Tuning a nanobody against a Nocardia DUF2945 protein

The target was a DUF2945 domain-containing protein from Nocardia.

Target sequence: MFDKLAVGDSVAWWADSHGRGVEAHDPKAVLRSGRVVSVHHHPTEPNRVVACLVECRAPAAGVYIATIRPDQGHQPTVLTRADDH

Starting nanobody, numbered sequentially along the chain: QVQLVESGGGLVQAGGSLRLSCAVSGRTRGVLATGWFRQAPGKEREFVAGINWFEDTTYVADSAKGRFTISRDNAKNSVYLQMDSLKPEDTALYYCAAAPLVSVDERRRPSGYSYWGQGTQVTVSS

Modelled complex:
């Protein structure tokens, strides 16, 4: 649900090892999560989100930025809103 | 591909207690949200309580606050609804529901959940 993403939201999505979005039941699926740091819209379609940058944390990599995109099949779920505790 | 089986329903007097269980089986990989809904005759299905397994967060309907507690047991792939101080108004068919994840906007709504059990009847007599 890219339309509902806002900066500061906590989000999660399922992706394979190559970073492509997959369904939760896919054997290759790994849960990714993080906090939205920016939302990018199509230059001529202002209601169309084309990418979202998410600040993530991983044990080995530390803090990093992931890009999630509708055209890569990502289906992010908002777990908490920025204005929630 | 995911099966939910509720148990623990029955007849109980007002003020009594019941513990409902929901066993989750099948292709449970990636199922990280579970909730309880109920439906009384002539009424719409309503949210009771839910749990997010990913963040270990619980949420309870206002009508059930202080009386109902949801919990999980990862080893048994099971979710429980402890129902205390039962009232006749709690009489309903109780459904377990599950999903891979449920958004903050949908977690109290049936539309947020992908898999459903057949229900277990709870009847509270006065």
């Amino acid at each position: 649900m890219f339309d509902k993403l806002a900066v500061g939201d906590s989000v999660a999505w399922w992706a394979d090892s190559h970073g492509r979005g997959v369904e939760a039941h896919d054997p290759k699926a790994v849960l990714r999560s993080g906090r939205v740091v920016s939302v990018h819209h199509h230059p001529t379609e202002p209601n169309r989100v084309v990418a979202c940058l998410v600040e993530c944390r991983a044990p080995a990599a530390g803090v990093y930025i992931a890009t999630i995109r509708p055209d890569q099949g990502h289906q992010p779920t908002v777990l908490t809103r920025a204005d929630d505790h | 591909q995911v099966q939910l089986v509720e148990s623990g329903g029955g007849l109980v007097q007002a003020g009594g207690s019941l513990r409902l269980s929901c066993a989750v089986s099948g292709r449970t990989r990636g199922v990280l949200a579970t909730g309880w809904f109920r439906q009384a005759p002539g009424k719409e299905r309503e949210f009771v309580a839910g749990i997010n397994w990913f963040e270990d967060t619980t949420y309870v309907a206002d009508s059930a606050k202080g009386r109902f507690t949801i919990s999980r047991d990862n080893a048994k792939n099971s979710v429980y609804l402890q129902m205390d101080s039962l009232k006749p108004e709690d009489t309903a068919l109780y459904y377990c529901a599950a999903a891979p994840l449920v958004s903050v906007d949908e977690r109290r709504r049936p539309s947020g959940y992908s898999y459903w059990g057949q229900g277990t009847q709870v009847t509270v007599s006065s």

Every structure and outcome here reflects a computed prediction of the interface, not a laboratory measurement.

The first step made L101G and R107K in the nanobody's CDR3, and predicted binding was far weaker. Leu101 had rested against the target's Ala12 and Thr77, while Arg107 only grazed target Leu79. The variant could not be placed reliably, plausibly because glycine removed a hydrophobic anchor and loosened the loop.

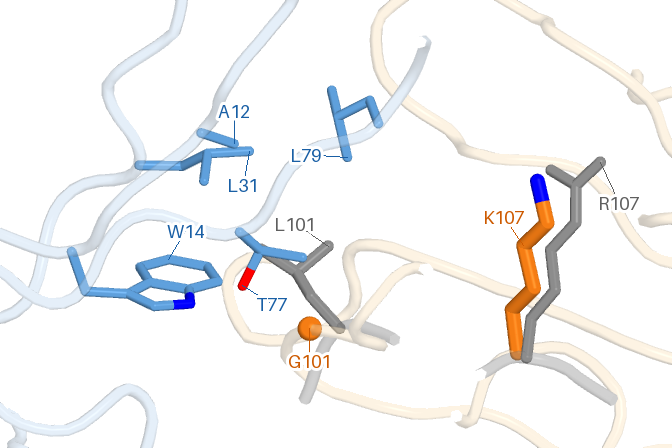
L101G and R107K near target Ala12, Thr77 and Leu79, with old side chains gray, new ones orange and target residues blue. In every panel, a dashed line is a polar contact in that particular model; some don't hold up in repeat predictions, and the text doesn't count them.

E55Q in CDR2 and D105Y in CDR3 improved predicted binding, and both entered the working design. Gln55 kept the contact with target Leu79 and added a hydrogen bond to Thr80. Tyr105 traded aspartate's salt bridge with target Arg81 for packing against Lys4, Val78 and Arg81. An aromatic ring may suit the long carbon stems of those basic residues, though either substitution could have supplied the gain.

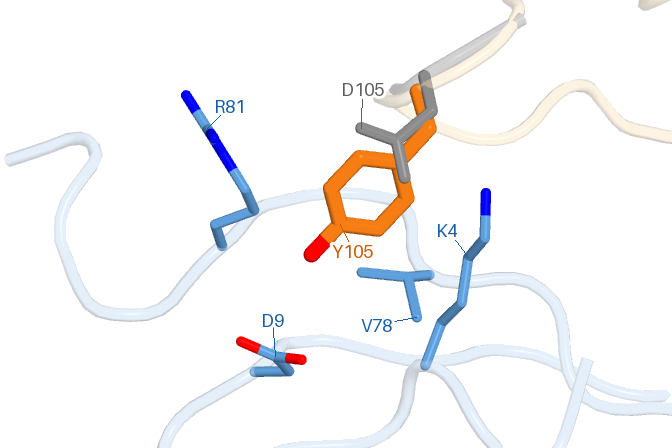
D105Y beside target Lys4, Val78 and Arg81.

R29K in CDR1 and V104P in CDR3 were expected to reduce affinity sharply. Arg29 had hydrogen bonded to the target backbone at Asp26 and Ala29, and Val104 had paired its backbone with that of target Val78. No dependable complex emerged. Proline lacks an amide hydrogen and may have disrupted that pairing.

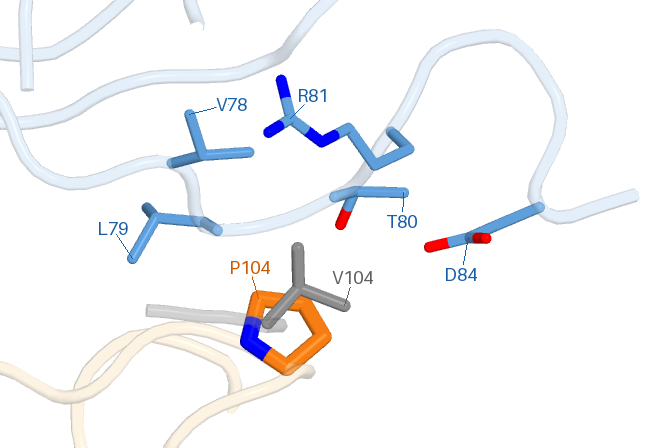
V104P alongside target Val78, Thr80 and Arg81.

The CDR3 pair L101T and E106T underperformed badly in silico, leaving the binding geometry uncertain. Glu106 had no lasting contact to lose, so the likelier cost was putting a smaller, more polar residue where Leu101 had met target Ala12 and Thr77.

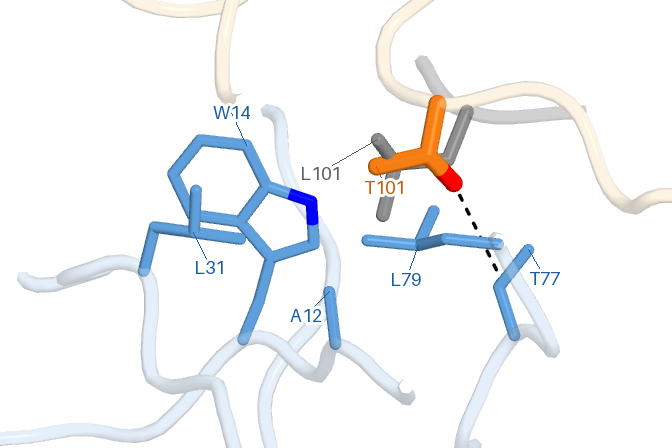
L101T near target Ala12, Leu31 and Thr77.

With G30S in CDR1 and R109N in CDR3, predicted binding was essentially unchanged, and neither was kept. Gly30 had brushed target Trp14 and Ala24, whereas serine settled against Ala24, to no evident benefit. Binder position 109 made no sustained contact in either form.

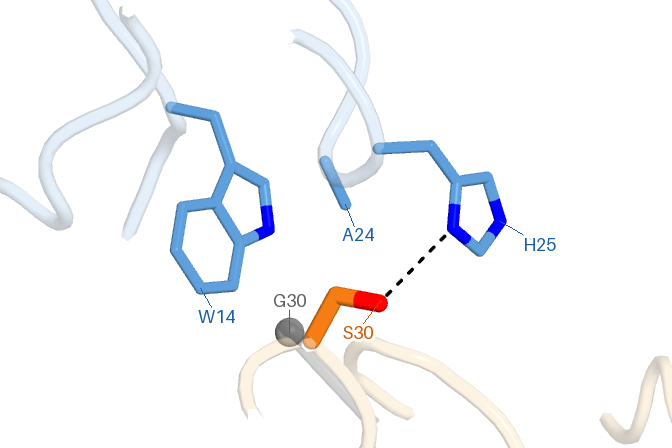
G30S beside target Trp14, Ala24 and His25.

R29D and Q55W were predicted to diminish binding greatly, and no reliable arrangement was found. Aspartate's side chain could not donate the hydrogen bonds that Arg29 had offered the target backbone. Bulky tryptophan may also have fitted poorly where Gln55 had met target Leu79 and Thr80.

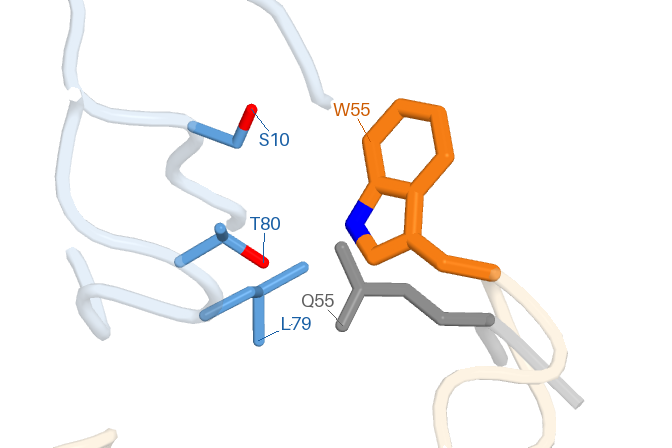
Q55W near target Leu79 and Thr80.

Next came V102A and Y105Q in CDR3, and predicted binding was much weaker, with no trustworthy placement. Val102 had only skimmed the target strand from Thr77 to Leu79. Losing the tyrosine ring from target Lys4, Val78 and Arg81 therefore seemed the more probable cause.

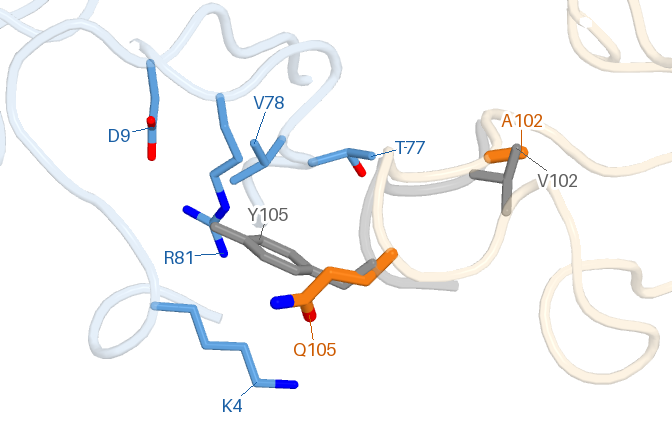
Y105Q and V102A with target Lys4, Thr77, Val78 and Arg81.

L101I and V102I underperformed by a wide margin in silico. Ile101 kept target Thr77 but exchanged Ala12 for Leu31 and Leu79, while Ile102 stayed peripheral. The neighboring Pro100 lost its contact with target Ala24, suggesting that even these conservative changes in shape shifted the loop.

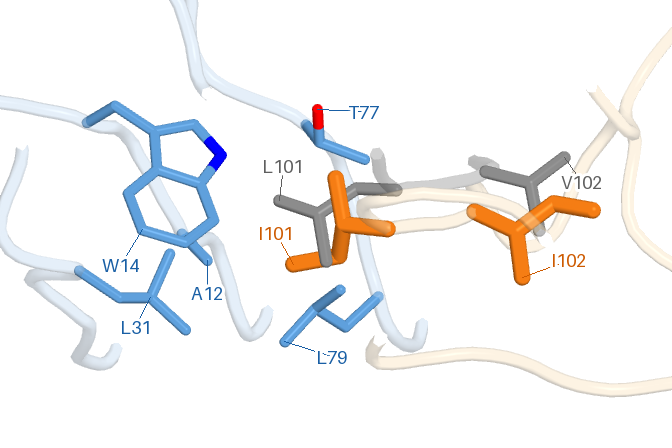
L101I and V102I near target Ala12, Leu31, Thr77 and Leu79.

T34S in CDR1 and W53R in CDR2 were expected to enhance affinity, and both joined the working design. Neither position engaged the target consistently before or after, so the contacts did not explain the gain.

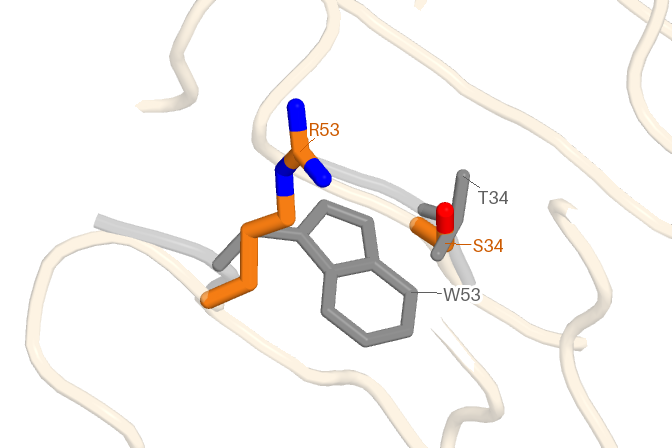
T34S and W53R, with no target residue close enough to draw.

After G30V and V104E, predicted binding was greatly reduced, and the complex could not be modelled with confidence. Valine added bulk where Gly30 had grazed target Trp14. Glutamate might have paired with target Arg81, but it put a charge where Val104 had made nonpolar contact with that residue and Val78. Either could have been costly.

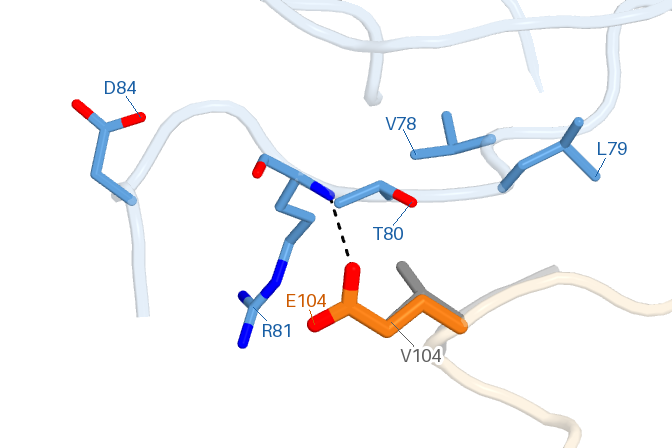
V104E alongside target Val78, Arg81 and Asp84.

F54M in CDR2 and S103H in CDR3 made predicted binding far weaker. Phe54 had covered target Leu31, Ser33 and Leu79, and methionine held only the leucines. His103 pressed closer to target Val78 than serine had, but Tyr105 lost target Lys4 and Val78. New contacts elsewhere apparently could not offset removing one aromatic ring and disturbing another.

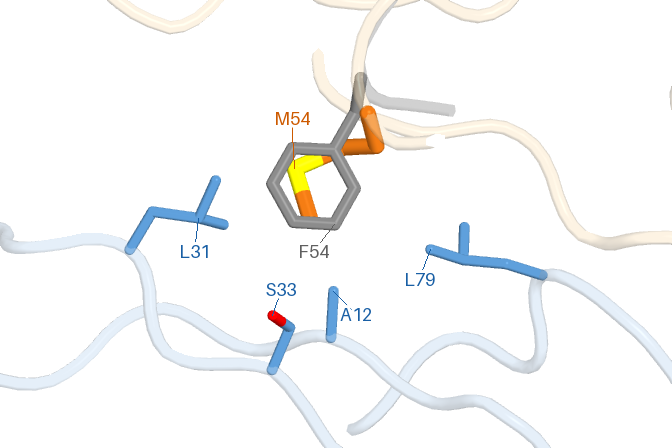
F54M near target Leu31, Ser33 and Leu79.

V102P and R109K, both in CDR3, outperformed the working design in silico and were carried forward. Pro102 only brushed target Thr77, and Lys109 formed no stable contact. Elsewhere, Leu101 lost target Ala12 and Thr77 and now lay against Leu31 and Leu79, Arg29 settled on target His25 and Pro27, and Gln55 lost its bond to target Thr80. Proline may have stiffened the loop in a useful shape, though its effect was not isolated.

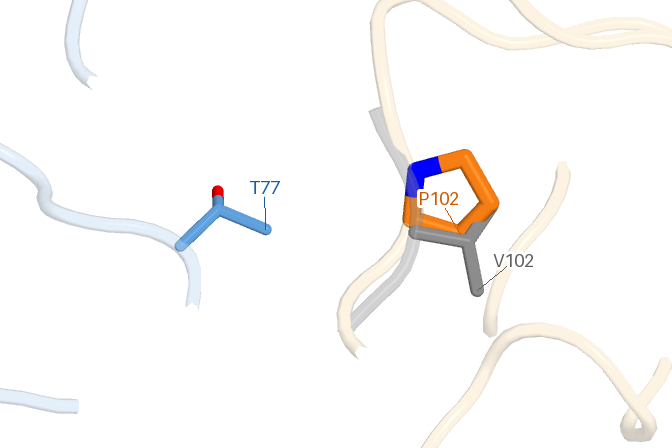
V102P next to target Thr77.

R29Q and F54I were predicted to diminish binding. Gln29 only skimmed the target loop where arginine had lain against His25 and Pro27, and Ile54, like methionine earlier, missed target Ser33. Hydrogen bonds gained from Gln55 to target Thr80 and from Arg107 to the target's Leu79 backbone did not appear to compensate.

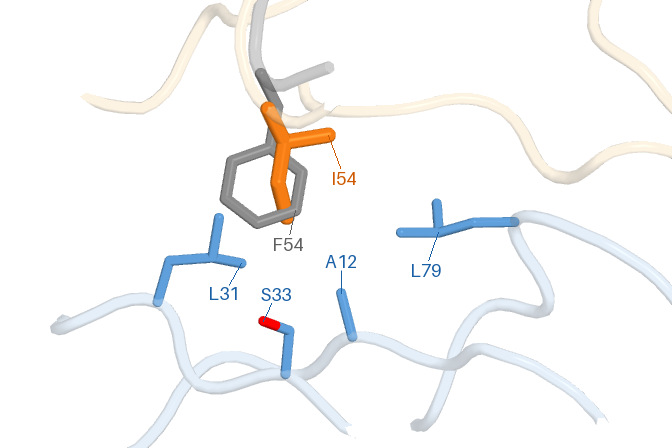
F54I beside target Leu31, Ser33 and Leu79.

Combining the reversal P102V with Y105E left predicted binding much weaker. Glu105 formed a salt bridge with target Arg81 but gave up Lys4 and Val78. With valine restored, Leu101 slid from target Leu79 back to Thr77, and Arg29 lost target His25. The charge pair seemed a poor exchange for the lost packing.

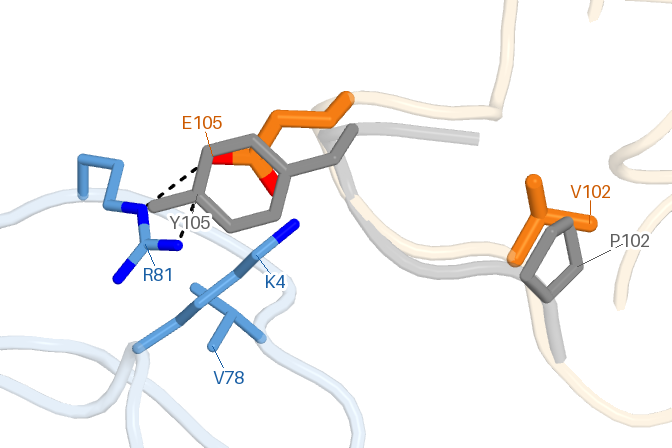
Y105E and P102V with target Lys4, Val78 and Arg81.

R29N and Y105D were expected to reduce affinity. Asn29 touched target His25 and hydrogen bonded to its backbone, but did not reach Pro27. Asp105 recovered the original salt bridge to target Arg81 at the expense of the ring's broader contact. Both shorter side chains covered less of the target, which may explain the decline.

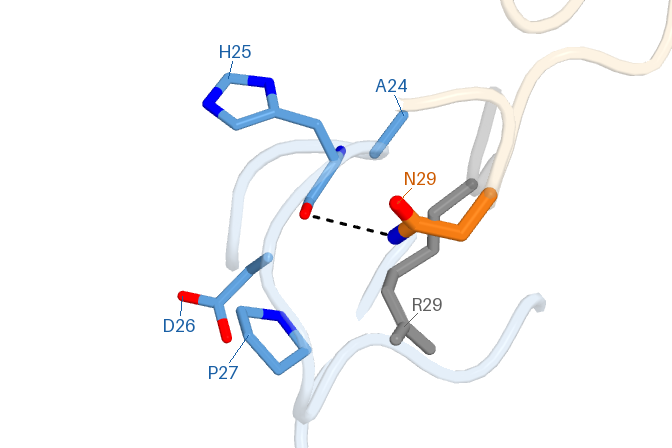
R29N near target His25, Asp26 and Pro27.

G30S with V104L underperformed in silico. Ser30 nestled against target Trp14 and Ala24, bonding to the latter's backbone, and Leu104 kept the backbone bond to target Val78 while also reaching Thr80. However, Tyr105 lost target Arg81, and Arg29 swapped its packing for backbone hydrogen bonds. The larger leucine may have crowded its neighbor Tyr105.

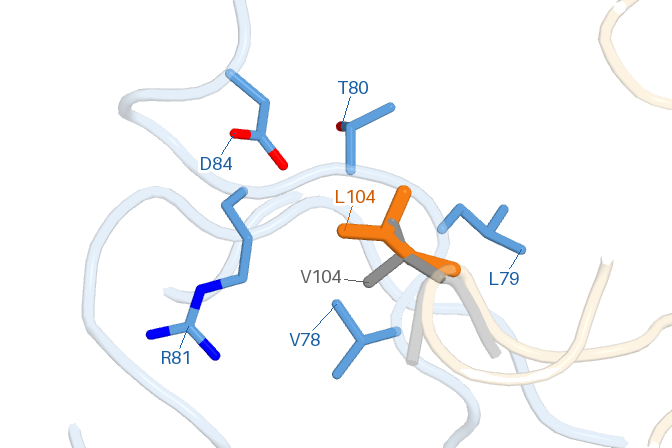
V104L alongside target Val78, Thr80 and Arg81.

When G30S was paired with Q55D, predicted binding was reduced. Ser30 made the same contacts as in the previous step, and Arg29 again gave up packing against target His25 and Pro27. Asp55, shorter than glutamine and charged, lost hold of target Leu79. That loss was a plausible cause, since G30S had been tolerated in an earlier design.

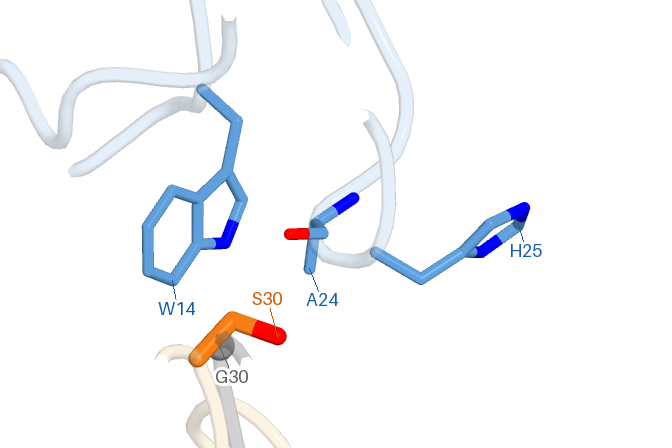
G30S with target Trp14, Ala24 and His25.

L32Y in CDR1 and L101T were predicted to diminish binding severely. Tyr32 retained leucine's contact with target Trp14 and added Leu31, but Thr101 only grazed the target where Leu101 had lain against Leu31 and Leu79. Arg29 lost its packing too. Threonine again looked too small and polar for this patch.

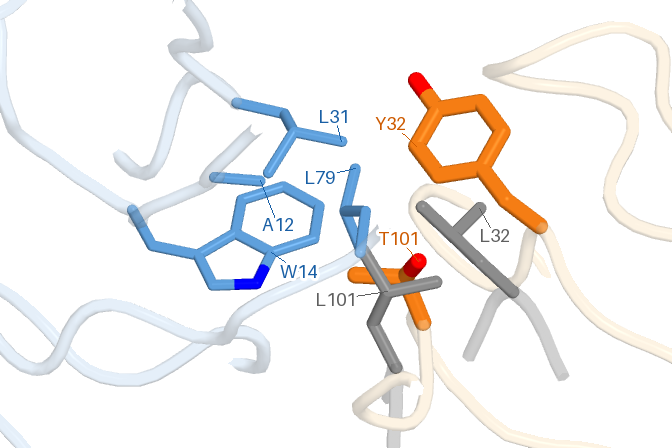
L101T and L32Y near target Trp14, Leu31 and Leu79.

With P100S and Y105E in CDR3, predicted binding was weaker. Ser100 replaced proline's contact with target Ala24 by a hydrogen bond to Trp14. Glu105 formed its salt bridge to target Arg81, while Val104 stopped packing against target Val78 and Arg81. Polar links again appeared not to repay lost nonpolar contact.

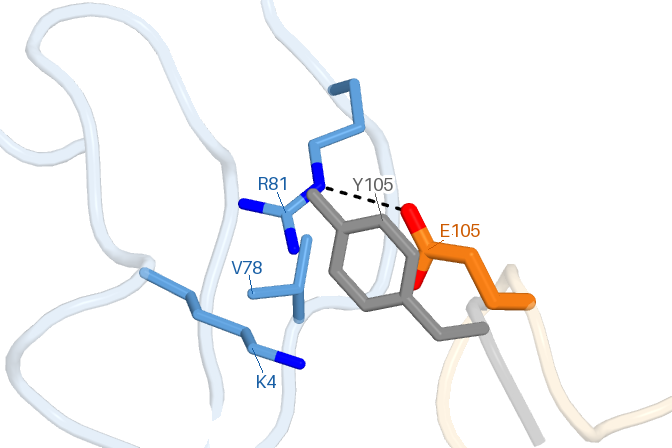
Y105E beside target Lys4, Val78 and Arg81.

The best design overall carried T34S, W53R, E55Q, V102P, D105Y and R109K. Its predicted binding was far stronger than the starting nanobody's, with moderate confidence in the modelled interface.

Final sequence: QVQLVESGGGLVQAGGSLRLSCAVSGRTRGVLASGWFRQAPGKEREFVAGINRFQDTTYVADSAKGRFTISRDNAKNSVYLQMDSLKPEDTALYYCAAAPLPSVYERRKPSGYSYWGQGTQVTVSS

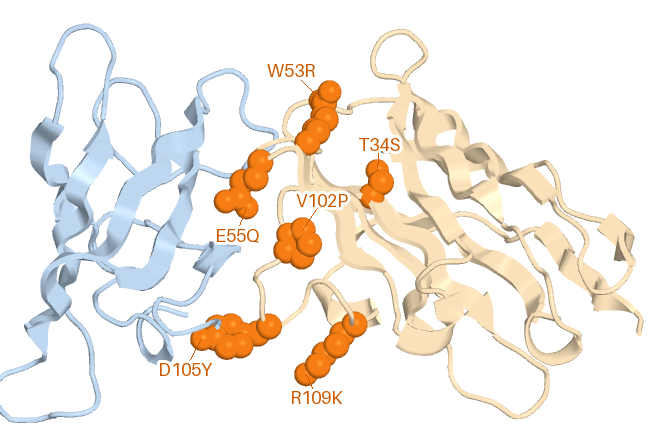
The final complex, with the target pale blue, the binder pale orange and side chains that differ from the start as orange spheres.

Against this target, the predictions favored close packing along its strand from Thr77 to Thr80 and the adjoining Arg81. In the binder's CDR3, that meant leucine at 101 against target Leu31 and Leu79, a compact valine at 104 with its backbone bonded to target Val78, and tyrosine at 105 across target Lys4, Val78 and Arg81. In CDR2, they favored phenylalanine at 54 over target Leu31, Ser33 and Leu79, with glutamine beside it at 55. The binder's long Arg29 reached target His25 and Pro27, its Leu32 met target Trp14, and its Pro100 met target Ala24. Ser34, Arg53, Pro102 and Lys109 in the binder accompanied gains with little or no direct contact.

Because substitutions came in pairs, these preferences remain inferences. The predictions disfavored designs that replaced Arg29, shrank or reshaped Leu101, removed the rings at 54 or 105, or put proline, glutamate or leucine at 104. Above all, they argued against giving up broad packing merely to gain a salt bridge or hydrogen bond.